# Mutating a nanobody against a HicB-like antitoxin

The target was the HicB-like antitoxin of toxin-antitoxin system domain-containing protein from Rhodospirillales.

Target sequence: MKGYITIVRRGQNDAYQAEVLGVPDCKATAATVDEALDAANKTLRRRATELNTKGMTLPQPRPSHDMFAEVSKRSAVAGACLRAPQMSA

Starting nanobody, numbered sequentially along the chain: QLQLVESGGGLVQPGGSLRLSCEASGFTFRIDYMGWYRQAPGKQRELVAFISSGGSANYADSVKGRFTISRDNAKNTVYLQMNSLRPEDTAIYYCAAFFERRGFQVLYWGKGTPVTVSS

The predicted pose of the binder on its target:
Amino acid sequence: MKGYITIVRRGQNDAYQAEVLGVPDCKATAATVDEALDAANKTLRRRATELNTKGMTLPQPRPSHDMFAEVSKRSAVAGACLRAPQMSA
Amino acid sequence: QLQLVESGGGLVQPGGSLRLSCEASGFTFRIDYMGWYRQAPGKQRELVAFISSGGSANYADSVKGRFTISRDNAKNTVYLQMNSLRPEDTAIYYCAAFFERRGFQVLYWGKGTPVTVSS
């Protein structure tokens, strides 16, 4: 599977911060890891739509196994590989 | 949310044994794989062992014959029995859960439990 590697770290006040690597300003904060990932996925889809209206595309997706190294490198509490937005076919 | 809580780490002499436990909670989906990774100072995190929901286990070559992974379905708990411990086994041991959810491939890590093998 290829997609957008996302890492989640603990933030302040028991919140979690998810960041989609390689996509500028594509991050979210939530009370749980799952909510942070869901919010980051929604942000990724909005970024894809925004870029598409400007005739641009998201960066190339990465193999999902890259999340293991990225999680370790950043001491994250979770990693995910978000699927490419459907509208990017 | 999924929570992974490790226990059982500590200081042990070479040749000794430890049993790590990791309890998973706060989920409503099936966890496809549970396992253990470790990270020694100055090194990348490496796979130690993992076990599927069906009980199929796999091990890194460096631990085969010394470590045994097992899973208790009733407790949603994974164990790592570590025997014949060596100084090179010194690391922070992380419980990990791997699953697919809503089209995501997700990897969760525990906070880690330190294991020190020293005289």

All structures and outcomes described here were predicted by a model rather than measured in an experiment.

## Round 1: V106I

The CDR3 mutation V106I left predicted binding about the same. Valine had only grazed target L37, G79 and A80. Isoleucine, larger by one carbon, settled against L37, while binder Q1 lost contact with target T32. The starting sequence remained the working design.

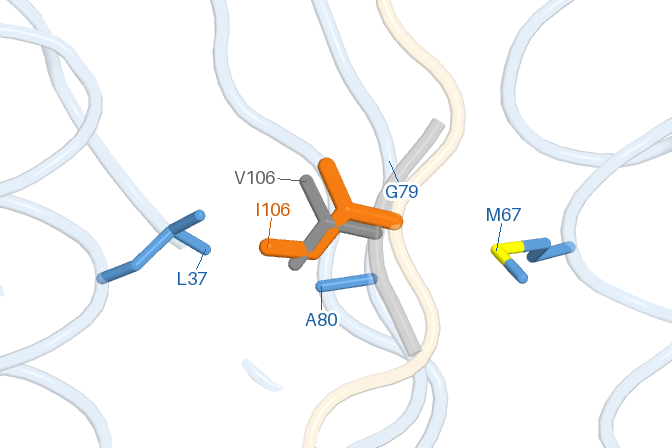
V106I is shown with the old side chain in gray, the new one in orange and target L37, M67, G79 and A80 in blue. These views use one predicted model apiece and draw its polar contacts as dashes; only those that persist from model to model count as bonds in the text.

## Round 2: G103Y

G103Y, also in CDR3, was computed to be neutral and was not kept. Both glycine and tyrosine hydrogen-bonded to target R83 through their backbone, an interaction that needs no side chain. Elsewhere, binder Y37 gained contact with target F68, but binder R102 lost its salt bridge to target D38 and binder F104 left target N41.

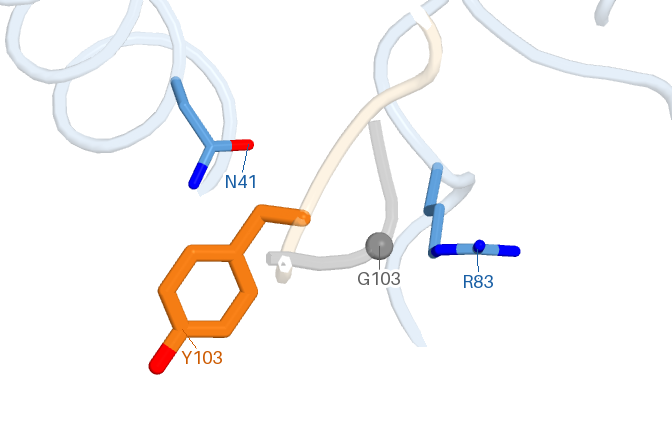
G103Y is shown beside target N41 and R83.

## Round 3: F104Y/V106I

Predicted affinity was essentially unchanged by the CDR3 pair F104Y/V106I. Tyrosine preserved the phenylalanine's contacts with target L37, N41 and L82 and added a hydrogen bond to target D38, a natural partner for its hydroxyl. Binder I106 again reached target L37, and binder Y108 met target A78. The added contacts brought no clear advantage, and neither mutation was retained.

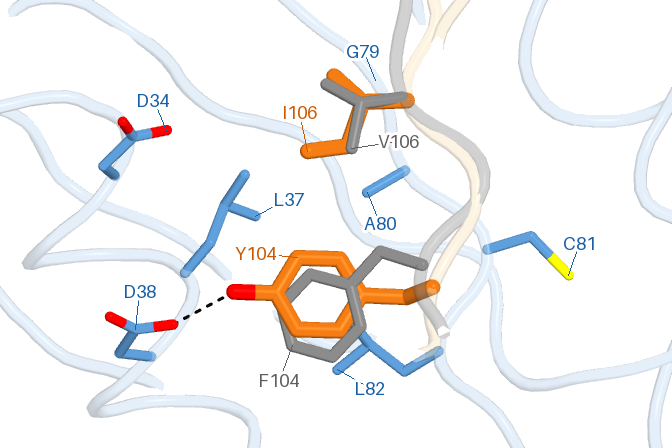
F104Y/V106I is shown among target residues including L37, D38, A80 and L82.

## Round 4: Q105F

With Q105F in CDR3, predicted binding was weaker. Glutamine had rested against target M1, hydrogen-bonded to target S64 and paired its backbone with that of target C81. The mutant could not be placed reliably on the target, so its contacts were unknown. A rigid aromatic ring may have been too bulky for this site, and glutamine stayed.

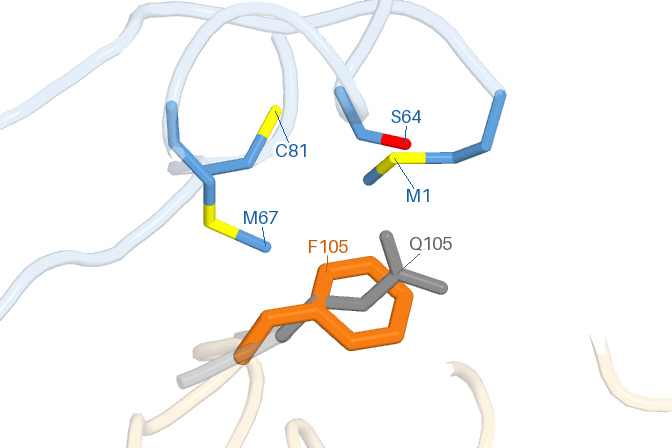
Q105F is shown with target M1, S64, M67 and C81.

## Round 5: F98M

The CDR3 mutation F98M was expected to enhance affinity greatly. Phenylalanine had contacted M67 and F68 on a target helix, and methionine held both while also reaching S64. Binder Y33 now lay against target H65 and F68, and binder Y37 hydrogen-bonded to the F68 backbone. In exchange, binder Q1 and Y108 parted from target T32 and V33, respectively, and binder W109 lost its backbone bond to target V77.

A flexible hydrophobic chain probably fitted the helix better than a rigid ring, allowing neighboring binder residues to engage. The F98M variant became the working design.

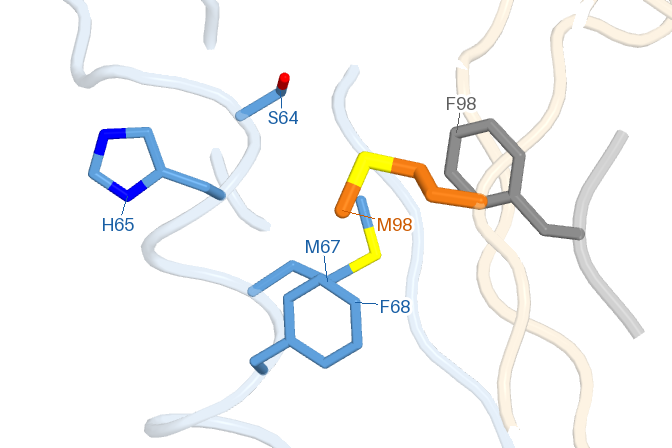
F98M is shown against target S64, H65, M67 and F68.

## Round 6: Y33E

Predicted affinity was far lower after Y33E in CDR1. The tyrosine had leaned on target H65 and F68, whereas glutamate made no lasting contact. Binder Y37 also lost its hold on target F68 and S72, and gains by binder R101 and Y108 around target D34 and D38 did not compensate. A carboxylate was probably a poor substitute for a ring on this aromatic patch. Tyrosine was retained.

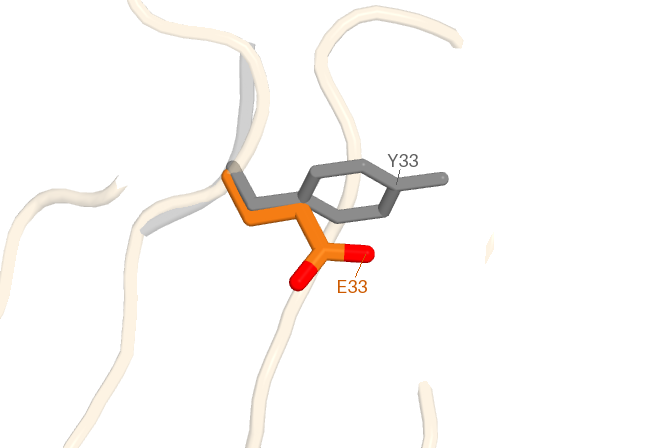
Y33E is shown with the old binder laid onto the new pose and no target residue near enough to draw.

## Round 7: E100Y

E100Y in CDR3 was computed to be strongly unfavorable and was discarded. Glutamate had formed a salt bridge with target R83. Tyrosine touched target M1 instead, and the hydrogen bond between binder Q44 and target S75 disappeared. The lost charge pair was the likeliest cause, since a neutral ring cannot balance an arginine's positive charge.

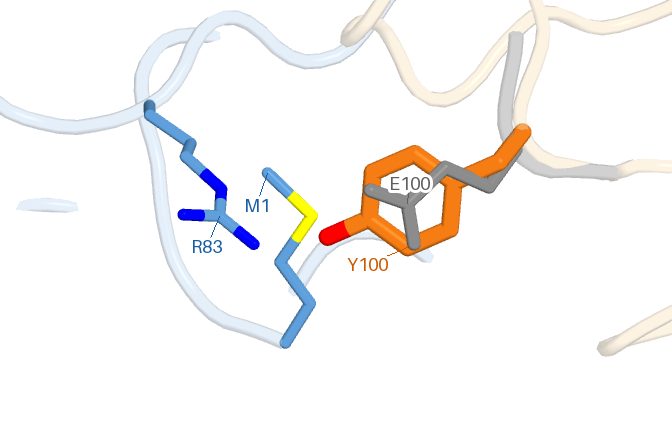
E100Y is shown near target M1 and R83.

## Round 8: Q105N/L107H

The CDR3 double mutant Q105N/L107H was far inferior by the score and was dropped. In the working design, Q105 had engaged target M1, S64 and C81, while L107 nestled among target M67, F68 and V71 and bonded to the backbone of target G79. No dependable binding geometry emerged for the mutant. Polar histidine may have suited that hydrophobic patch poorly, but this round alone could not separate the two mutations.

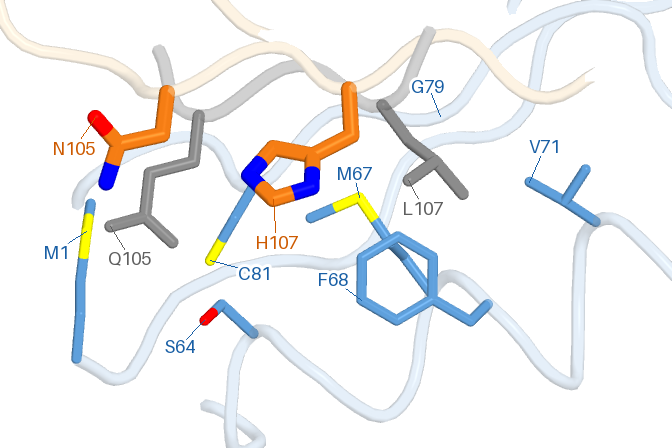
Q105N/L107H is shown with target residues including M1, S64, M67, F68 and V71.

## Round 9: Q105N

On its own, Q105N made little difference to predicted binding and was not adopted. The shorter amide kept the contact with target M1 and the backbone bond to target C81 but no longer bonded to target S64. Binder G103 also lost its bond to target R83. That these losses were tolerated pointed to L107H as the main liability in round 8.

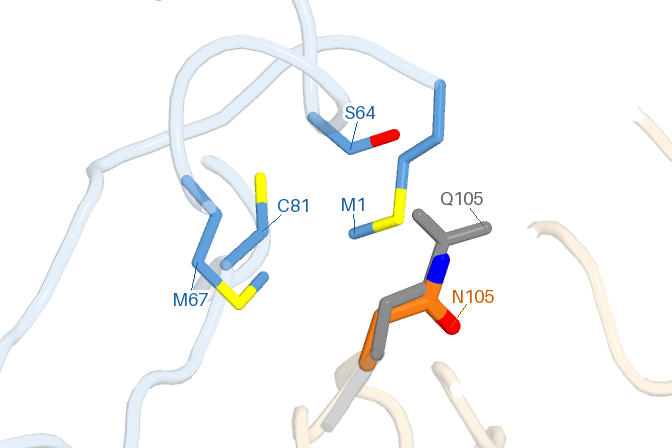
Q105N is shown beside target M1, S64, M67 and C81.

## Round 10: L107M

L107M was expected to leave affinity about where it was. Methionine reproduced leucine's contacts with target M67, F68 and V71 and its backbone bond to target G79, although binder Q44 lost its bond to target S75. The patch apparently accepted another nonpolar chain of similar volume. The working design kept leucine.

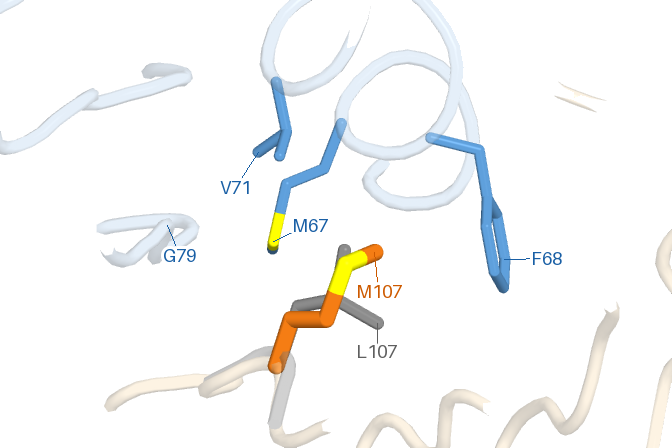
L107M is shown among target M67, F68, V71 and G79.

## Round 11: L107W

L107W gave weaker predicted binding and was set aside. Tryptophan maintained leucine's interactions with target M67, F68 and G79 but missed V71, and the nanobody shifted on the target. Binder Q1 found target Y16 and V33, while binder Y33 left target H65 and F68 and binder Y37 lost its bond to F68. The large indole seemed to fit only by displacing other parts of the interface.

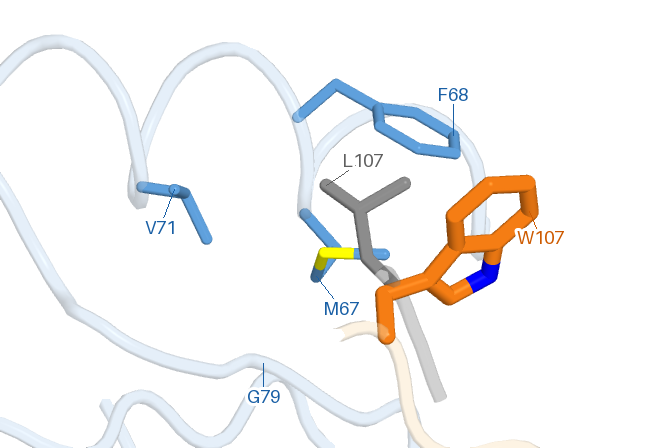
L107W is shown against target M67, F68, V71 and G79.

## Round 12: Q105S

By the score, Q105S was on a par with the working design, which stayed as it was. Serine gave up glutamine's interactions with target M1 and S64 and kept only the backbone pairing with target C81. This suggested that the main chain did most of the useful work at this CDR3 position.

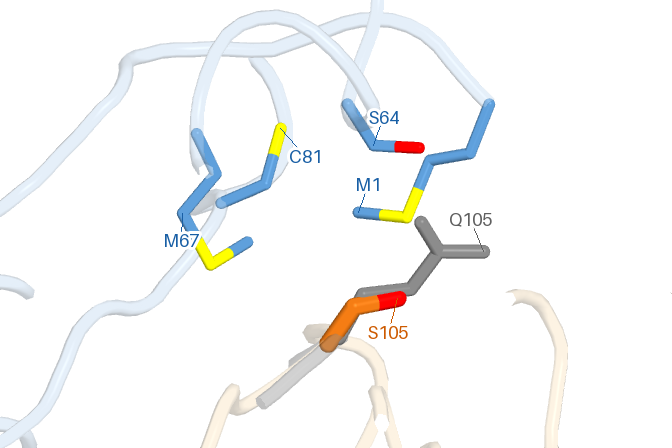
Q105S is shown near target M1, S64, M67 and C81.

## Round 13: F50M/V106I

F50M/V106I, spanning CDR2 and CDR3, was expected to reduce affinity sharply and was not kept. Binder F50 had lain against target H65 and F68, but methionine found no stable partner. Binder Y33 also left that patch, and binder Y37 lost its bond to F68. Binder I106 reached target L37 as before, and binder Y108 gained target V33 and A78. Because V106I had been neutral in the starting design, loss of the ring at position 50 was the likelier cause, though F50M was not tested alone.

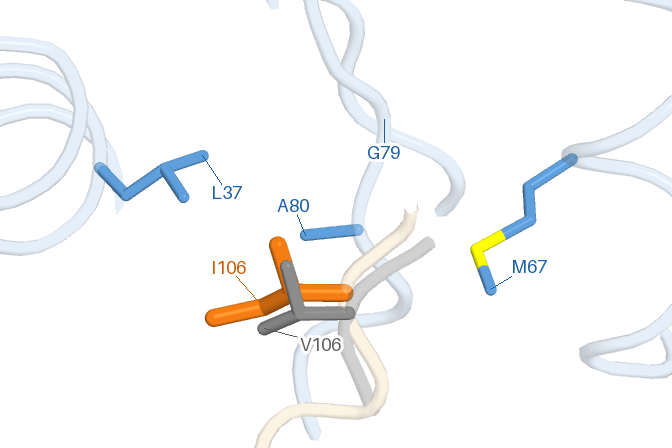
The V106I mutation of this pair is shown with target L37, M67, G79 and A80.

## Round 14: F104Y/Q105D

Predicted affinity was higher with the CDR3 pair F104Y/Q105D. Tyrosine kept the ring's contacts with target L37 and L82, added target A80 and hydrogen-bonded to target D38. Aspartate retained the backbone pairing with target C81 while giving up target M1 and S64.

The new hydrogen bond was a plausible contributor, yet it had also formed in round 3 without a clear gain, and Q105D was never tested alone. The credit therefore belonged to the pair, which joined F98M in the working design.

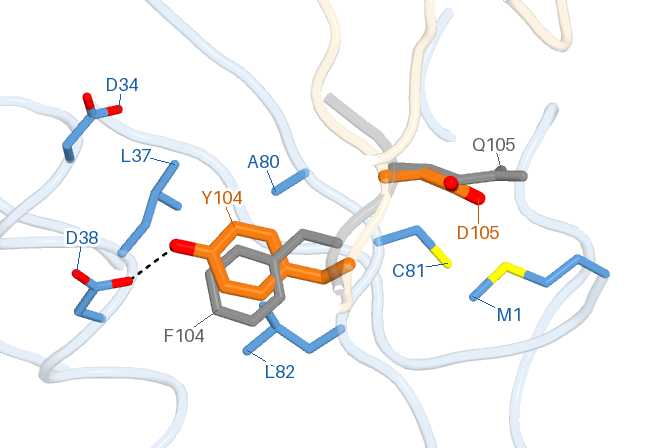
F104Y/Q105D is shown among target residues including L37, D38, A80, C81 and L82.

## Round 15: Y33H/L107Q

With Y33H/L107Q, in CDR1 and CDR3, predicted binding was much weaker. Binder Y33 had covered target H65 and F68, and binder L107 had fitted against target M67, F68, V71 and G79. The mutant's placement was too uncertain to assign contacts. Both mutations put more polar groups opposite a largely hydrophobic helix face, so either or both could have been responsible. Neither was carried forward.

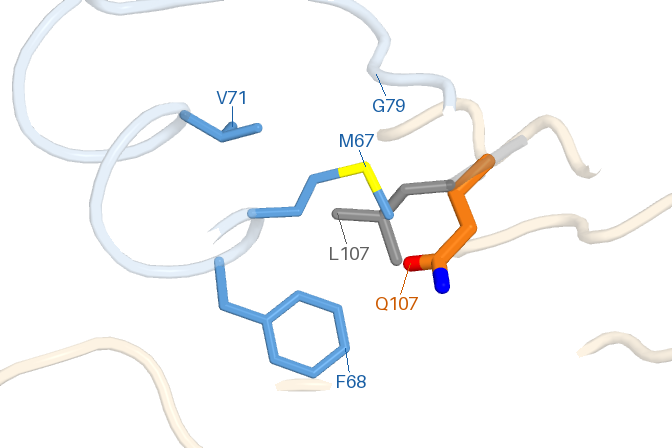
The L107Q mutation of this pair is shown with target M67, F68, V71 and G79.

## Round 16: Y33T

Y33T in CDR1 was computed to be unfavorable, and tyrosine stayed. Threonine still touched target H65 and F68, but binder framework residues R45 and W109 lost their interactions with target A76. The local contacts did not explain the decline, although a small side chain may have covered the two target rings less fully.

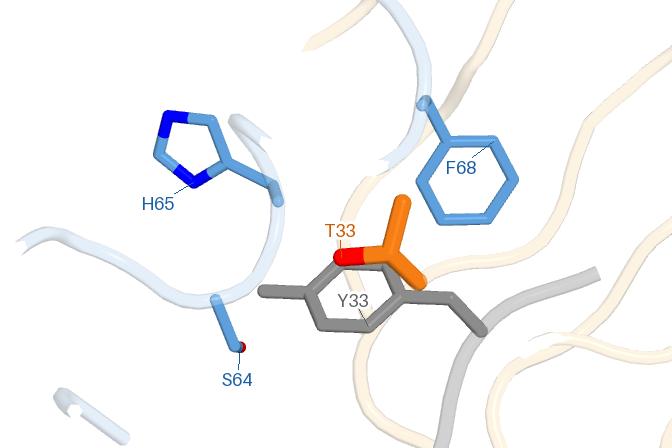
Y33T is shown beside target S64, H65 and F68.

## Round 17: G103Y/L107F

The CDR3 pair G103Y/L107F had far lower predicted affinity and was discarded. Binder Y103 kept a backbone bond to target R83 and added contact with target N41. Binder F107 held target M67 and F68 and the backbone bond to G79, but lost V71. The nanobody moved, gaining further backbone bonds to R83 while binder Y33 left target H65 and F68 and binder Y37 lost its bond to F68. The resemblance to L107W, together with the earlier neutrality of G103Y, implicated the ring at position 107 without proving it responsible.

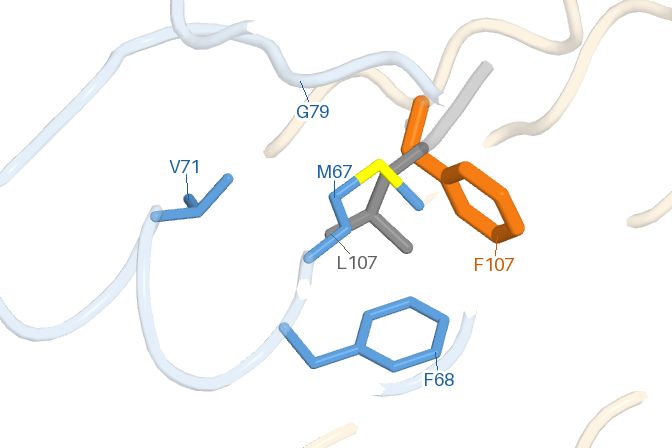
The L107F mutation of this pair is shown against target M67, F68, V71 and G79.

## Round 18: R101K

R101K in CDR3 had no appreciable effect on predicted affinity. Lysine formed a salt bridge with target D34 just as arginine had, suggesting that positive charge mattered more here than the shape of the group carrying it. Arginine remained in the working design.

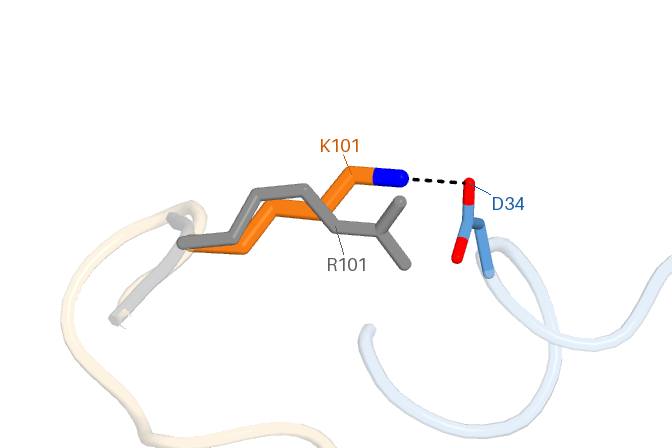
R101K is shown next to target D34.

## Round 19: M98F

The CDR3 reversion M98F was inferior by the score, so methionine was retained. Methionine had contacted target S64, M67 and F68, whereas phenylalanine kept the first two and exchanged F68 for C81. Binder R101 and V106 gained contact with target D34 and L37, respectively, but binder R45 lost its bond to target A76. The result supported the inference from round 5 that a flexible chain suited this helix better.

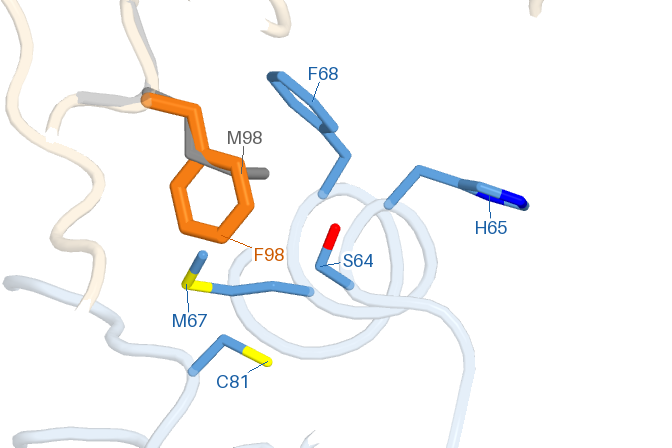
M98F is shown with target S64, H65, M67, F68 and C81.

## The final design: F98M/F104Y/Q105D

The best design overall carried F98M/F104Y/Q105D. Its predicted binding was far stronger than that of the starting nanobody, although confidence in the modelled interface was only moderate.

Final sequence: QLQLVESGGGLVQPGGSLRLSCEASGFTFRIDYMGWYRQAPGKQRELVAFISSGGSANYADSVKGRFTISRDNAKNTVYLQMNSLRPEDTAIYYCAAMFERRGYDVLYWGKGTPVTVSS

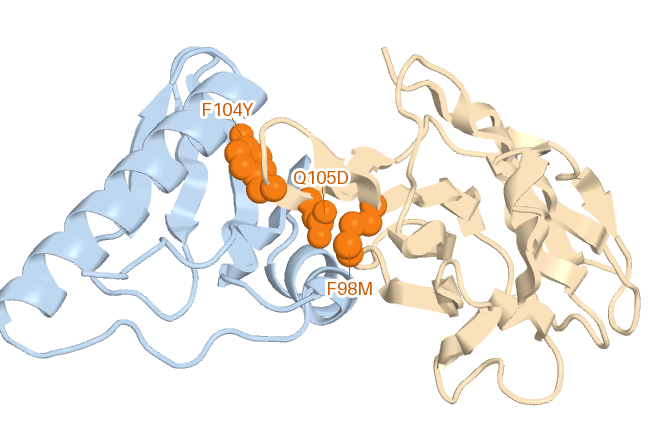
The whole final complex is shown with the target in pale blue, the binder in pale orange and the F98M/F104Y/Q105D side chains as orange spheres.

## What the predictions favored

On the target helix bearing H65, M67, F68 and V71, the predictions favored a closely fitted hydrophobic surface. This called for flexible methionine at binder position 98, leucine or methionine at 107, tyrosine at 33 and probably an aromatic ring at 50. Binder framework residues Y37, L47 and W109 completed the surface.

Along CDR3, the preferred design made backbone hydrogen bonds from positions 103, 105 and 107 to target R83, C81 and G79, respectively. Binder position 105 accepted several small or medium polar residues, and the best combination placed aspartate there beside Y104, which reached both target L37 and D38. Complementary charges lay alongside, with binder E100 facing target R83, arginine or lysine at 101 facing target D34, and binder R102 facing target D38.

The predictions argued against aromatic rings at binder positions 98, 105 and 107, an acidic or small residue at 33, and replacing the acid at 100 with a neutral ring. Paired mutations also cast doubt on polar residues at 107 and on removing the ring at 50. Whenever a mutant drew binder Y33 away from target H65 and F68, new contacts elsewhere failed to make up the loss in predicted affinity.